User: My target is an Ig-like domain-containing protein from Rhodococcus: MNTDGWTERWPQHPVIRTFDPPRPVRVDIGKALPLGRGGAARADYVSMRVKSSAVCLSGLLPALQTHWFQIFDGQWCAAITVYVTDAAGSNSLELDMIVTADAISEPPSPSS

My starting nanobody is: QLQLVESGGGLVQPGGSLRLSCEASGFSVRNKPTGWYRQAPGKQRELVAIIVPGDKAYYADSVKGRFTISRDNAKNTVYLQMNSLRPEDTAIYYCATSVVGGGLLPGAESYWGKGTPVTVSS

Co-folded model of the target and the binder:
């Protein structure tokens, strides 16, 4: 995320807070991106072509948190980069997301 | 079965160099963020460096300019080149990655029972 266009009005109370290095987190895609099917969920078979080639955007995914930013209601949201793959793990890409704090968590390692 | 194995630690004089290796099996390091962490006696574990897909690297301030993280996709291995070592770099060094589905245990399990010790002492 590029924050160069932002000048803090109150430098002692910044509303954008940066991690350098980025903070490793996990993102729960179900919380971050509630992909409802409008109550008319299809029970269709997903083709083998789609299963093998689609972007795996579900469950807990690895991410790096670059920032916290405070939105108008006082909440802190996380700016994260999510690393997603296809099913085989042969392709990968970065997805930049803005998520609420409850959508991210510490990875299970090396928190000990 | 997912596994990370650290190696390359040892005893070195201040100002010396070491290269740590983290070999992965059961998954590819090419498409996963992989990092090095360290824990000195009596201190909290801290992030040292991360490499992400596309080979961008990030470093803790305490090691910037001295340590370099790199990846060899053909060997499925991530390296930490540590130069200009100081006594405060003395710690057990752990390799870690986040793995969806299989990441429930293997990387975390490896940290608990593994690591490569580095001692920087005259």
């Amino acid at each position: 995320m590029n924050t160069d266009g932002w000048t803090e009005r109150w430098p002692q109370h910044p509303v954008i807070r940066t991690f350098d290095p980025p903070r490793p987190v996990r993102v729960d895609i179900g919380k971050a991106l509630p992909l409802g099917r409008g109550g008319a969920a299809r029970a269709d078979y997903v083709s083998m072509r789609v299963k093998s080639s689609a972007v795996c955007l579900s469950g807990l995914l690895p991410a790096l948190q670059t920032h916290w930013f405070q939105i108008f209601d006082g909440q802190w949201c996380a700016a994260i980069t999510v690393y997603v793959t296809d099913a085989a793990g042969s392709n990968s890409l970065e997805l930049d997301m803005i998520v609420t704090a409850d959508a991210i968590s510490e990875p299970p390692s090396p928190s000990s | 079965q997912l596994q990370l194995v650290e190696s390359g630690g040892g005893l070195v004089q201040p100002g010396g160099s070491l290269r740590l290796s983290c070999e992965a099996s059961g998954f590819s390091v090419r498409n996963k963020p992989t990092g090095w962490y360290r824990q000195a006696p009596g201190k909290q574990r801290e992030l040292v460096a991360i490499i992400v897909p596309g080979d961008k690297a990030y470093y803790a301030d305490s090691v910037k300019g001295r340590f370099t993280i790199s990846r060899d996709n053909a060997k499925n291995t991530v390296y930490l080149q540590m130069n200009s070592l100081r006594p405060e770099d003395t710690a057990i060094y752990y390799c870690a990655t986040s793995v969806v589905g299989g990441g429930l245990l293997p990387g975390a399990e490896s940290y608990w029972g593994k690591g490569t010790p580095v001692t920087v002492s005259s």

How does it sit on the target?

Model: The structures and binding outcomes here are all computed, not measured. Numbering runs sequentially along each chain, with no antibody scheme. The binder's CDR1 and CDR2 loops cover target Pro62, Leu64 and Tyr83, while CDR3 lies against target Leu60 to Pro62. In the binder's framework, Leu47 rests on target Pro21 and Pro24, and Lys64 forms a salt bridge with target Asp20.

User: Binder Arg30 hydrogen-bonds to the target's Ser90 backbone, and binder Tyr59 grazes target Asp20 and Pro21. Would a candidate with p.Arg30Asn and p.Tyr59Met beat the start?

Model: Probably not; it is predicted to fall far short. No reliable pose emerges, and the effects of the two replacements cannot be separated.

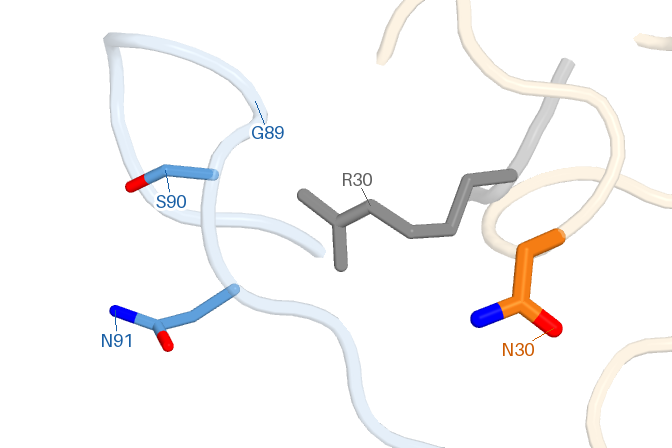
Binder p.Arg30Asn, with the old side chain gray, the new one orange, and target Gly89, Ser90 and Asn91 blue. Only one of the repeated predictions is pictured each time, with dashes for its possible hydrogen bonds; a bond that most other predictions lack is treated as absent in the text.

User: Val52 in CDR2 rests against target Tyr83. What does p.Val52Phe do to the strength of the complex?

Model: It is predicted to weaken it greatly, leaving no trustworthy pose. A phenyl ring may be too bulky for the space beside that tyrosine.

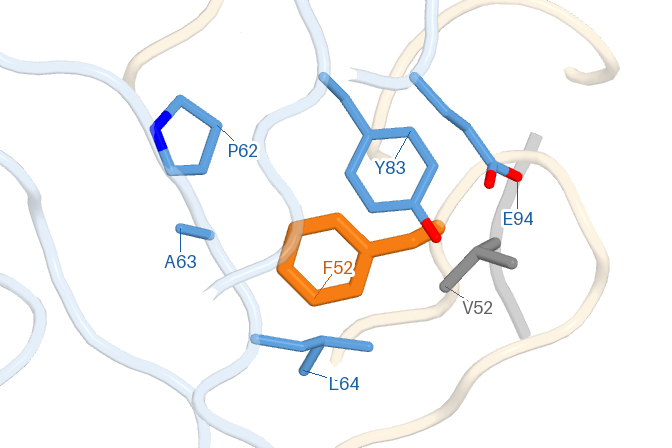
Binder p.Val52Phe with target Pro62, Leu64 and Tyr83.

User: Val100 in CDR3 touches target Leu60, Leu61 and Pro62. How should p.Val100Ile rank?

Model: Level with the start in predicted binding, so valine stays. Isoleucine only brushes target Leu61 and Thr85, and binder Arg30, Ile50 and Tyr58 lose contacts. Those losses leave the even result unexplained.

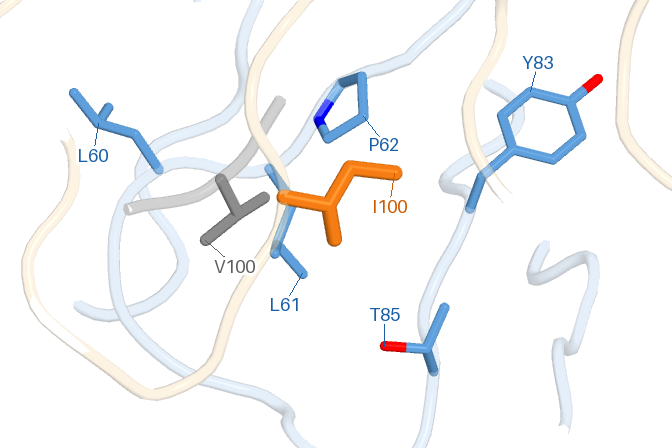
Binder p.Val100Ile with target Leu60, Leu61, Pro62 and Thr85.

User: Binder Tyr59 only skims target Asp20 and Pro21. Would p.Tyr59Thr alone bind better?

Model: Probably not; it is expected to bind less well, and its placement is uncertain. Such faint contacts hardly explain that, though the ring might support the binder's own fold.

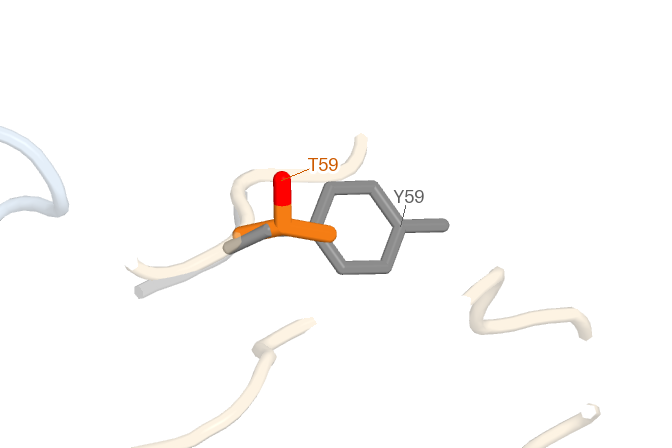
Binder p.Tyr59Thr, with no target residue close enough to draw.

User: Pro33 in CDR1 sits on target Pro62 and Tyr83. What does p.Pro33Ile do to the complex?

Model: It strengthens it in the prediction, making this the best design so far. Isoleucine keeps both partners and adds target Leu64, probably filling this hydrophobic patch better. The pose shifts: binder Asn31 gains a hydrogen bond to the target's Ser90 backbone but leaves target Thr85, and binder Tyr58 and Val100 lose some packing.

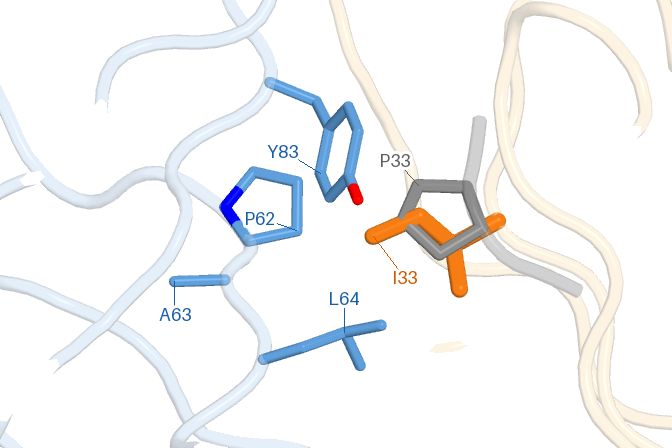
Binder p.Pro33Ile with target Pro62, Ala63, Leu64 and Tyr83.

User: In that design, Pro53 in CDR2 touches target Tyr83 and Ser92. Where should p.Pro53Glu rank?

Model: Far below it in predicted binding, with no dependable pose. Glutamate may both loosen the loop and bring an unwelcome charge against the aromatic ring.

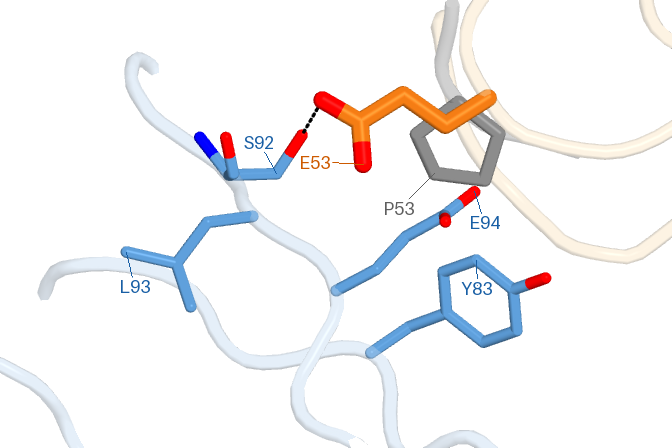
Binder p.Pro53Glu with target Tyr83, Ser92 and Glu94.

User: In CDR3, Val100 now touches target Pro62, while Gly101 has no lasting contact. Would p.Val100Ala with p.Gly101Ile beat the best design so far?

Model: Probably not; they are predicted to be even, so neither replacement is kept. Neither new residue holds a target contact, suggesting that these side chains contribute little.

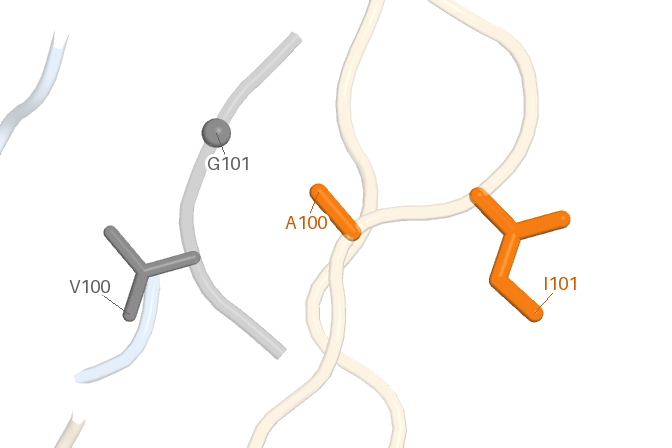
Binder p.Val100Ala and p.Gly101Ile, with the old binder overlaid on the new pose and no target residue near enough to draw.

User: Ser98 in CDR3 lies against target Pro62. How does p.Ser98Glu affect the complex?

Model: It is predicted to strengthen it, and is carried forward. Glutamate keeps that contact, reaches target Pro107 and forms a salt bridge with target Arg26, which also gains a hydrogen bond from binder Ser110. Pairing opposite charges is the likely benefit.

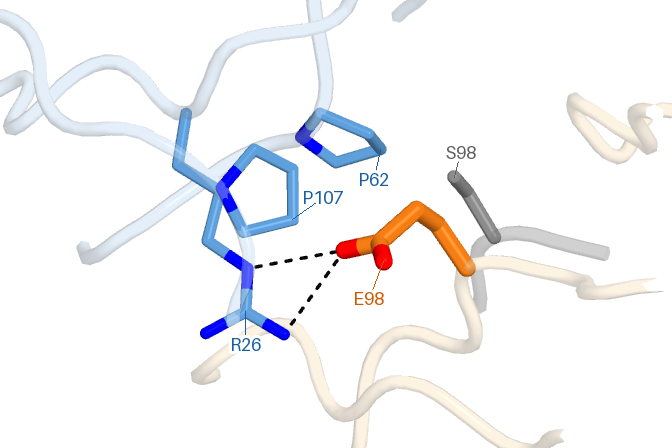
Binder p.Ser98Glu with target Arg26, Pro62 and Pro107.

User: Lys56 in CDR2 has a salt bridge with target Glu94. How should p.Lys56His rank?

Model: Below the best design so far in computed binding. Histidine makes no lasting contact, probably because it is shorter and mostly uncharged.

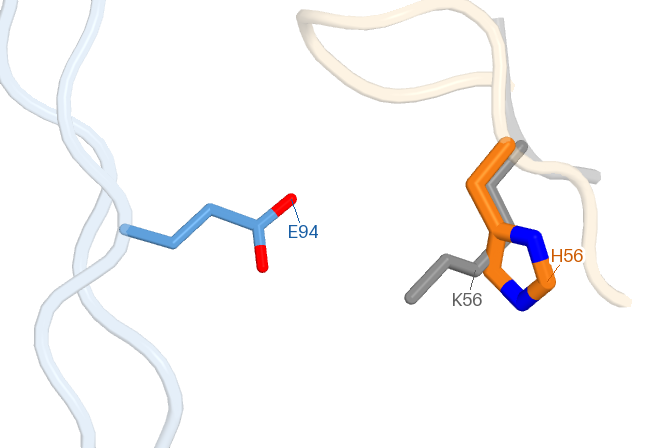
Binder p.Lys56His with target Glu94.

User: Leu104 in CDR3 touches target Ala43, and its backbone hydrogen-bonds to target Ser58. If built, would the p.Leu104Phe candidate bind better?

Model: Probably not; the prediction is a tie, so leucine stays. Phenylalanine trades both interactions for contact with target Gly39, which may roughly compensate.

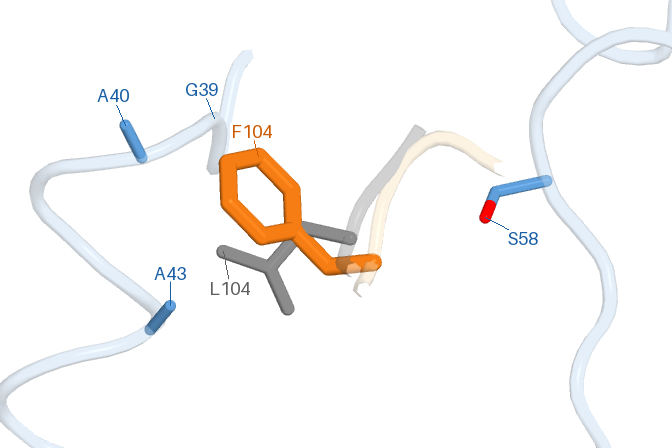
Binder p.Leu104Phe with target Gly39, Ala43 and Ser58.

User: Tyr58 in CDR2 rests on target Pro22 and Leu64. What does p.Tyr58Ile do to binding strength?

Model: Predicted binding weakens sharply, and no convincing pose remains. Aromatic rings stack well against proline, and a branched side chain probably cannot supply the same flat face.

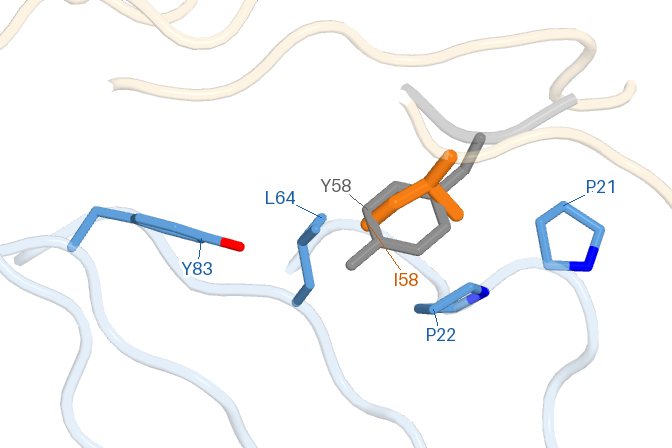
Binder p.Tyr58Ile with target Pro21, Pro22 and Leu64.

User: Ser110 in CDR3 hydrogen-bonds to target Arg26. Where does p.Ser110Thr belong in the ranking?

Model: Below the best design so far, according to the prediction. Threonine keeps the hydrogen bond, so the contacts do not explain the drop.

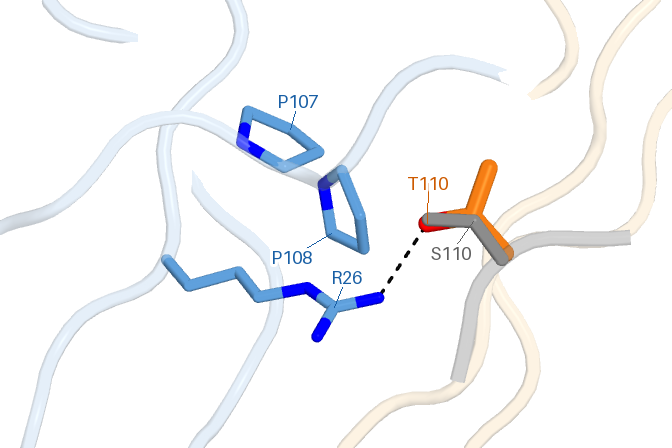
Binder p.Ser110Thr with target Arg26, Pro107 and Pro108.

User: Thr34 in CDR1 has no persistent target contact, and Leu105 in CDR3 just brushes target Ser58 and Gly59. Would p.Thr34Val with p.Leu105Tyr beat the best design so far?

Model: Most likely, yes; predicted binding improves, and both are kept. Binder Tyr105 settles against target Ser58, while Val34 still has no steady partner and binder Val52, Pro53 and Tyr58 shed some contacts. The ring's packing could help, as could an internal effect of valine, but neither is tested alone.

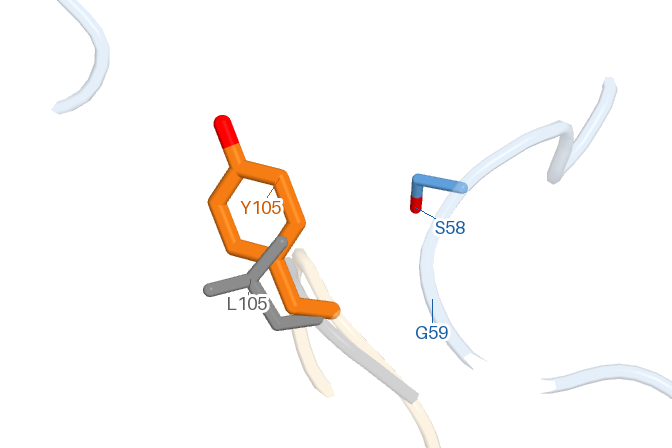
Binder p.Leu105Tyr with target Ser58 and Gly59.

User: Ala108 in CDR3 lies against target Arg26, and its backbone hydrogen-bonds to that arginine and the target's Leu60 backbone. What does p.Ala108Val do to the complex?

Model: Nothing notable is predicted, so alanine stays. Valine keeps the arginine interactions and touches target Leu60, Leu61 and Pro62, while binder Glu98 gains packing. Losing the backbone bond to target Leu60 may offset those gains.

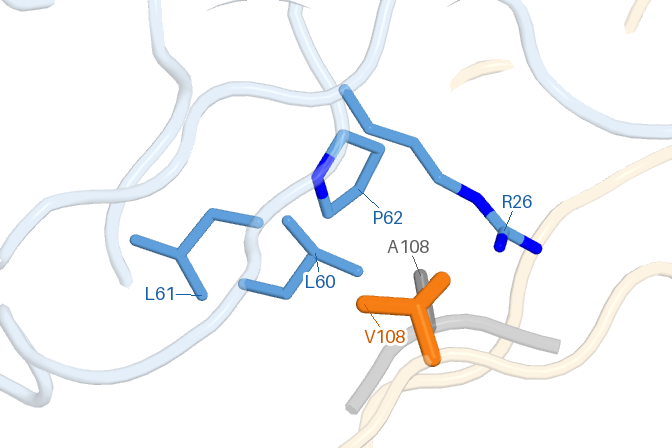
Binder p.Ala108Val with target Arg26, Leu60, Leu61 and Pro62.

User: In CDR2, Ile50 touches target Leu64, and Tyr58 now covers target Pro21 and Pro22. How should p.Ile50Phe with p.Tyr58Asn rank?

Model: Far lower in predicted binding. Phenylalanine contacts target Pro22 and Leu64, but asparagine scarcely reaches the prolines, and binder Ile33 and Leu47 lose contacts. Crowding by the new ring, loss of the old one, or both could be responsible.

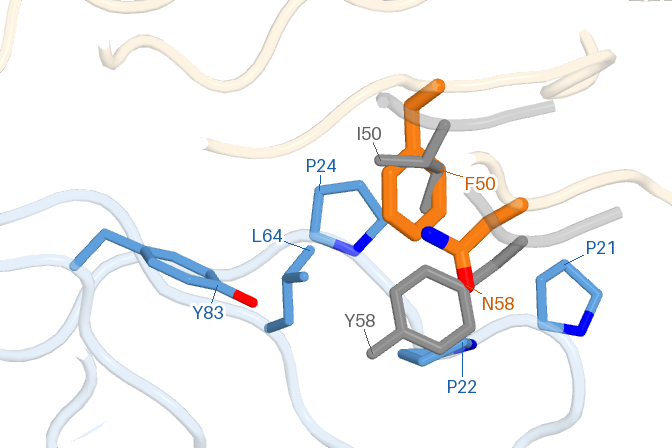
Binder p.Ile50Phe and p.Tyr58Asn with target Pro21, Pro22 and Leu64.

User: Binder Asn31 hydrogen-bonds to the target backbone at Gly89 and Ser90 and touches target Ser92. Binder Glu98 pairs with target Arg26 and touches target Pro62. Would p.Asn31Gln with p.Glu98Tyr come out ahead?

Model: Probably not; it is expected to fall far short. Glutamine keeps only the contact with target Ser92. Tyrosine lies against target Pro24, Pro62 and Pro107 without a salt bridge, and binder Leu104 and Tyr105 let go of target Ser58. The lost polar interactions probably matter, though either replacement could dominate.

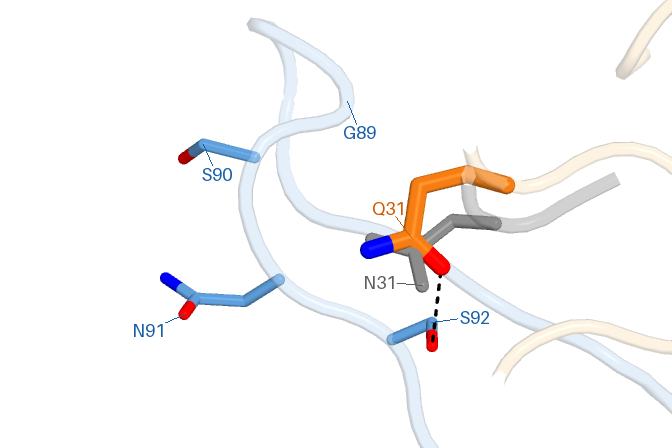
Binder p.Asn31Gln with target Gly89, Ser90 and Ser92.

User: With binder Asn31 on that same target loop and binder Tyr58 on target Pro21 and Pro22, what do p.Asn31Ser and p.Tyr58Asp do together?

Model: They greatly weaken the modelled complex. Serine loses hold of the loop, while aspartate still touches the prolines but brings its negative charge near target Asp20. Lost hydrogen bonds and repulsion may both contribute, despite gains elsewhere that include a salt bridge from binder Lys56 to target Glu94.

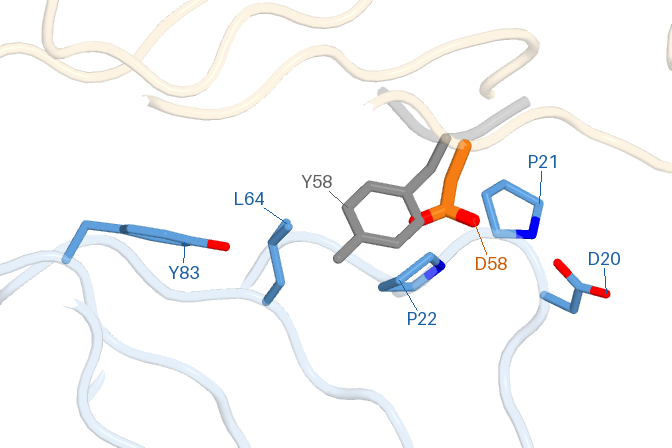
Binder p.Tyr58Asp with target Asp20, Pro21 and Pro22.

User: Binder Ala108 holds target Arg26 and Leu60 through its backbone. How should p.Ala108Ser rank?

Model: Level with the best design so far in predicted binding, so it is not kept. Serine retains the arginine contacts but loses the bond to target Leu60, while binder Asn31 drops a hydrogen bond and binder Glu98 gains packing. Like the valine candidate, this suggests some tolerance for small side chains here.

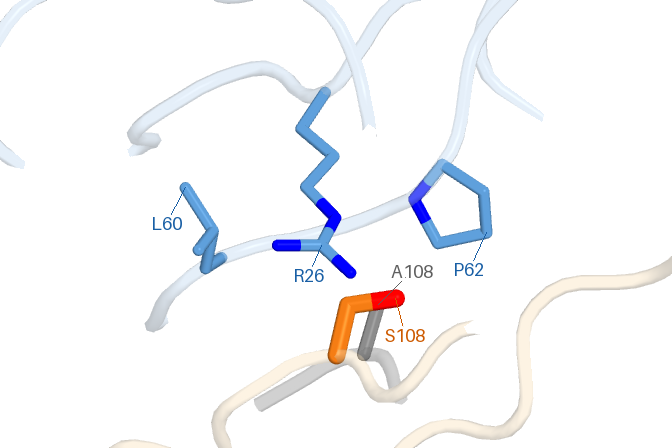
Binder p.Ala108Ser with target Arg26, Leu60 and Pro62.

User: Which design is best overall, and what does this target want?

Model: The best carries p.Pro33Ile, p.Thr34Val, p.Ser98Glu and p.Leu105Tyr. It is predicted to bind far better than the start, with a confidently modelled interface.

Its sequence is: QLQLVESGGGLVQPGGSLRLSCEASGFSVRNKIVGWYRQAPGKQRELVAIIVPGDKAYYADSVKGRFTISRDNAKNTVYLQMNSLRPEDTAIYYCATEVVGGGLYPGAESYWGKGTPVTVSS

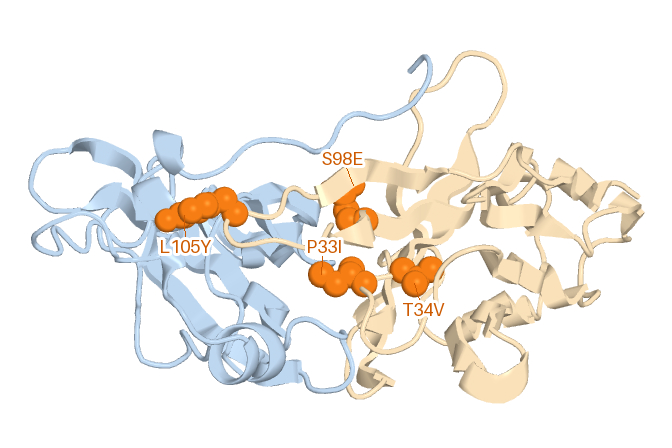
The whole final complex, with the target pale blue, the binder pale orange, and side chains that differ from the start as orange spheres.

The predictions favor a branched hydrophobic residue at binder position 33, covering target Pro62, Leu64 and Tyr83, and an acidic one at 98, facing target Arg26. Isoleucine and glutamate each helped as single replacements. They also favor keeping the binder's compact Val52 and Pro53 against target Tyr83, its aromatic Tyr58 over target Pro21 and Pro22, and its Ser110 beside target Arg26, along with its Lys56 and Tyr59. Support for binder Asn31, which hydrogen-bonds to the target backbone, and for binder Val34 and Tyr105 comes only from paired replacements.

Binder positions 100, 101, 104 and 108 tolerate the changes tried, without predicted gain. The predictions argue against bulk at 52, glutamate at 53 and losing the ring at 58, and less certainly against a large ring at 50 or a negative charge at 58, near target Asp20.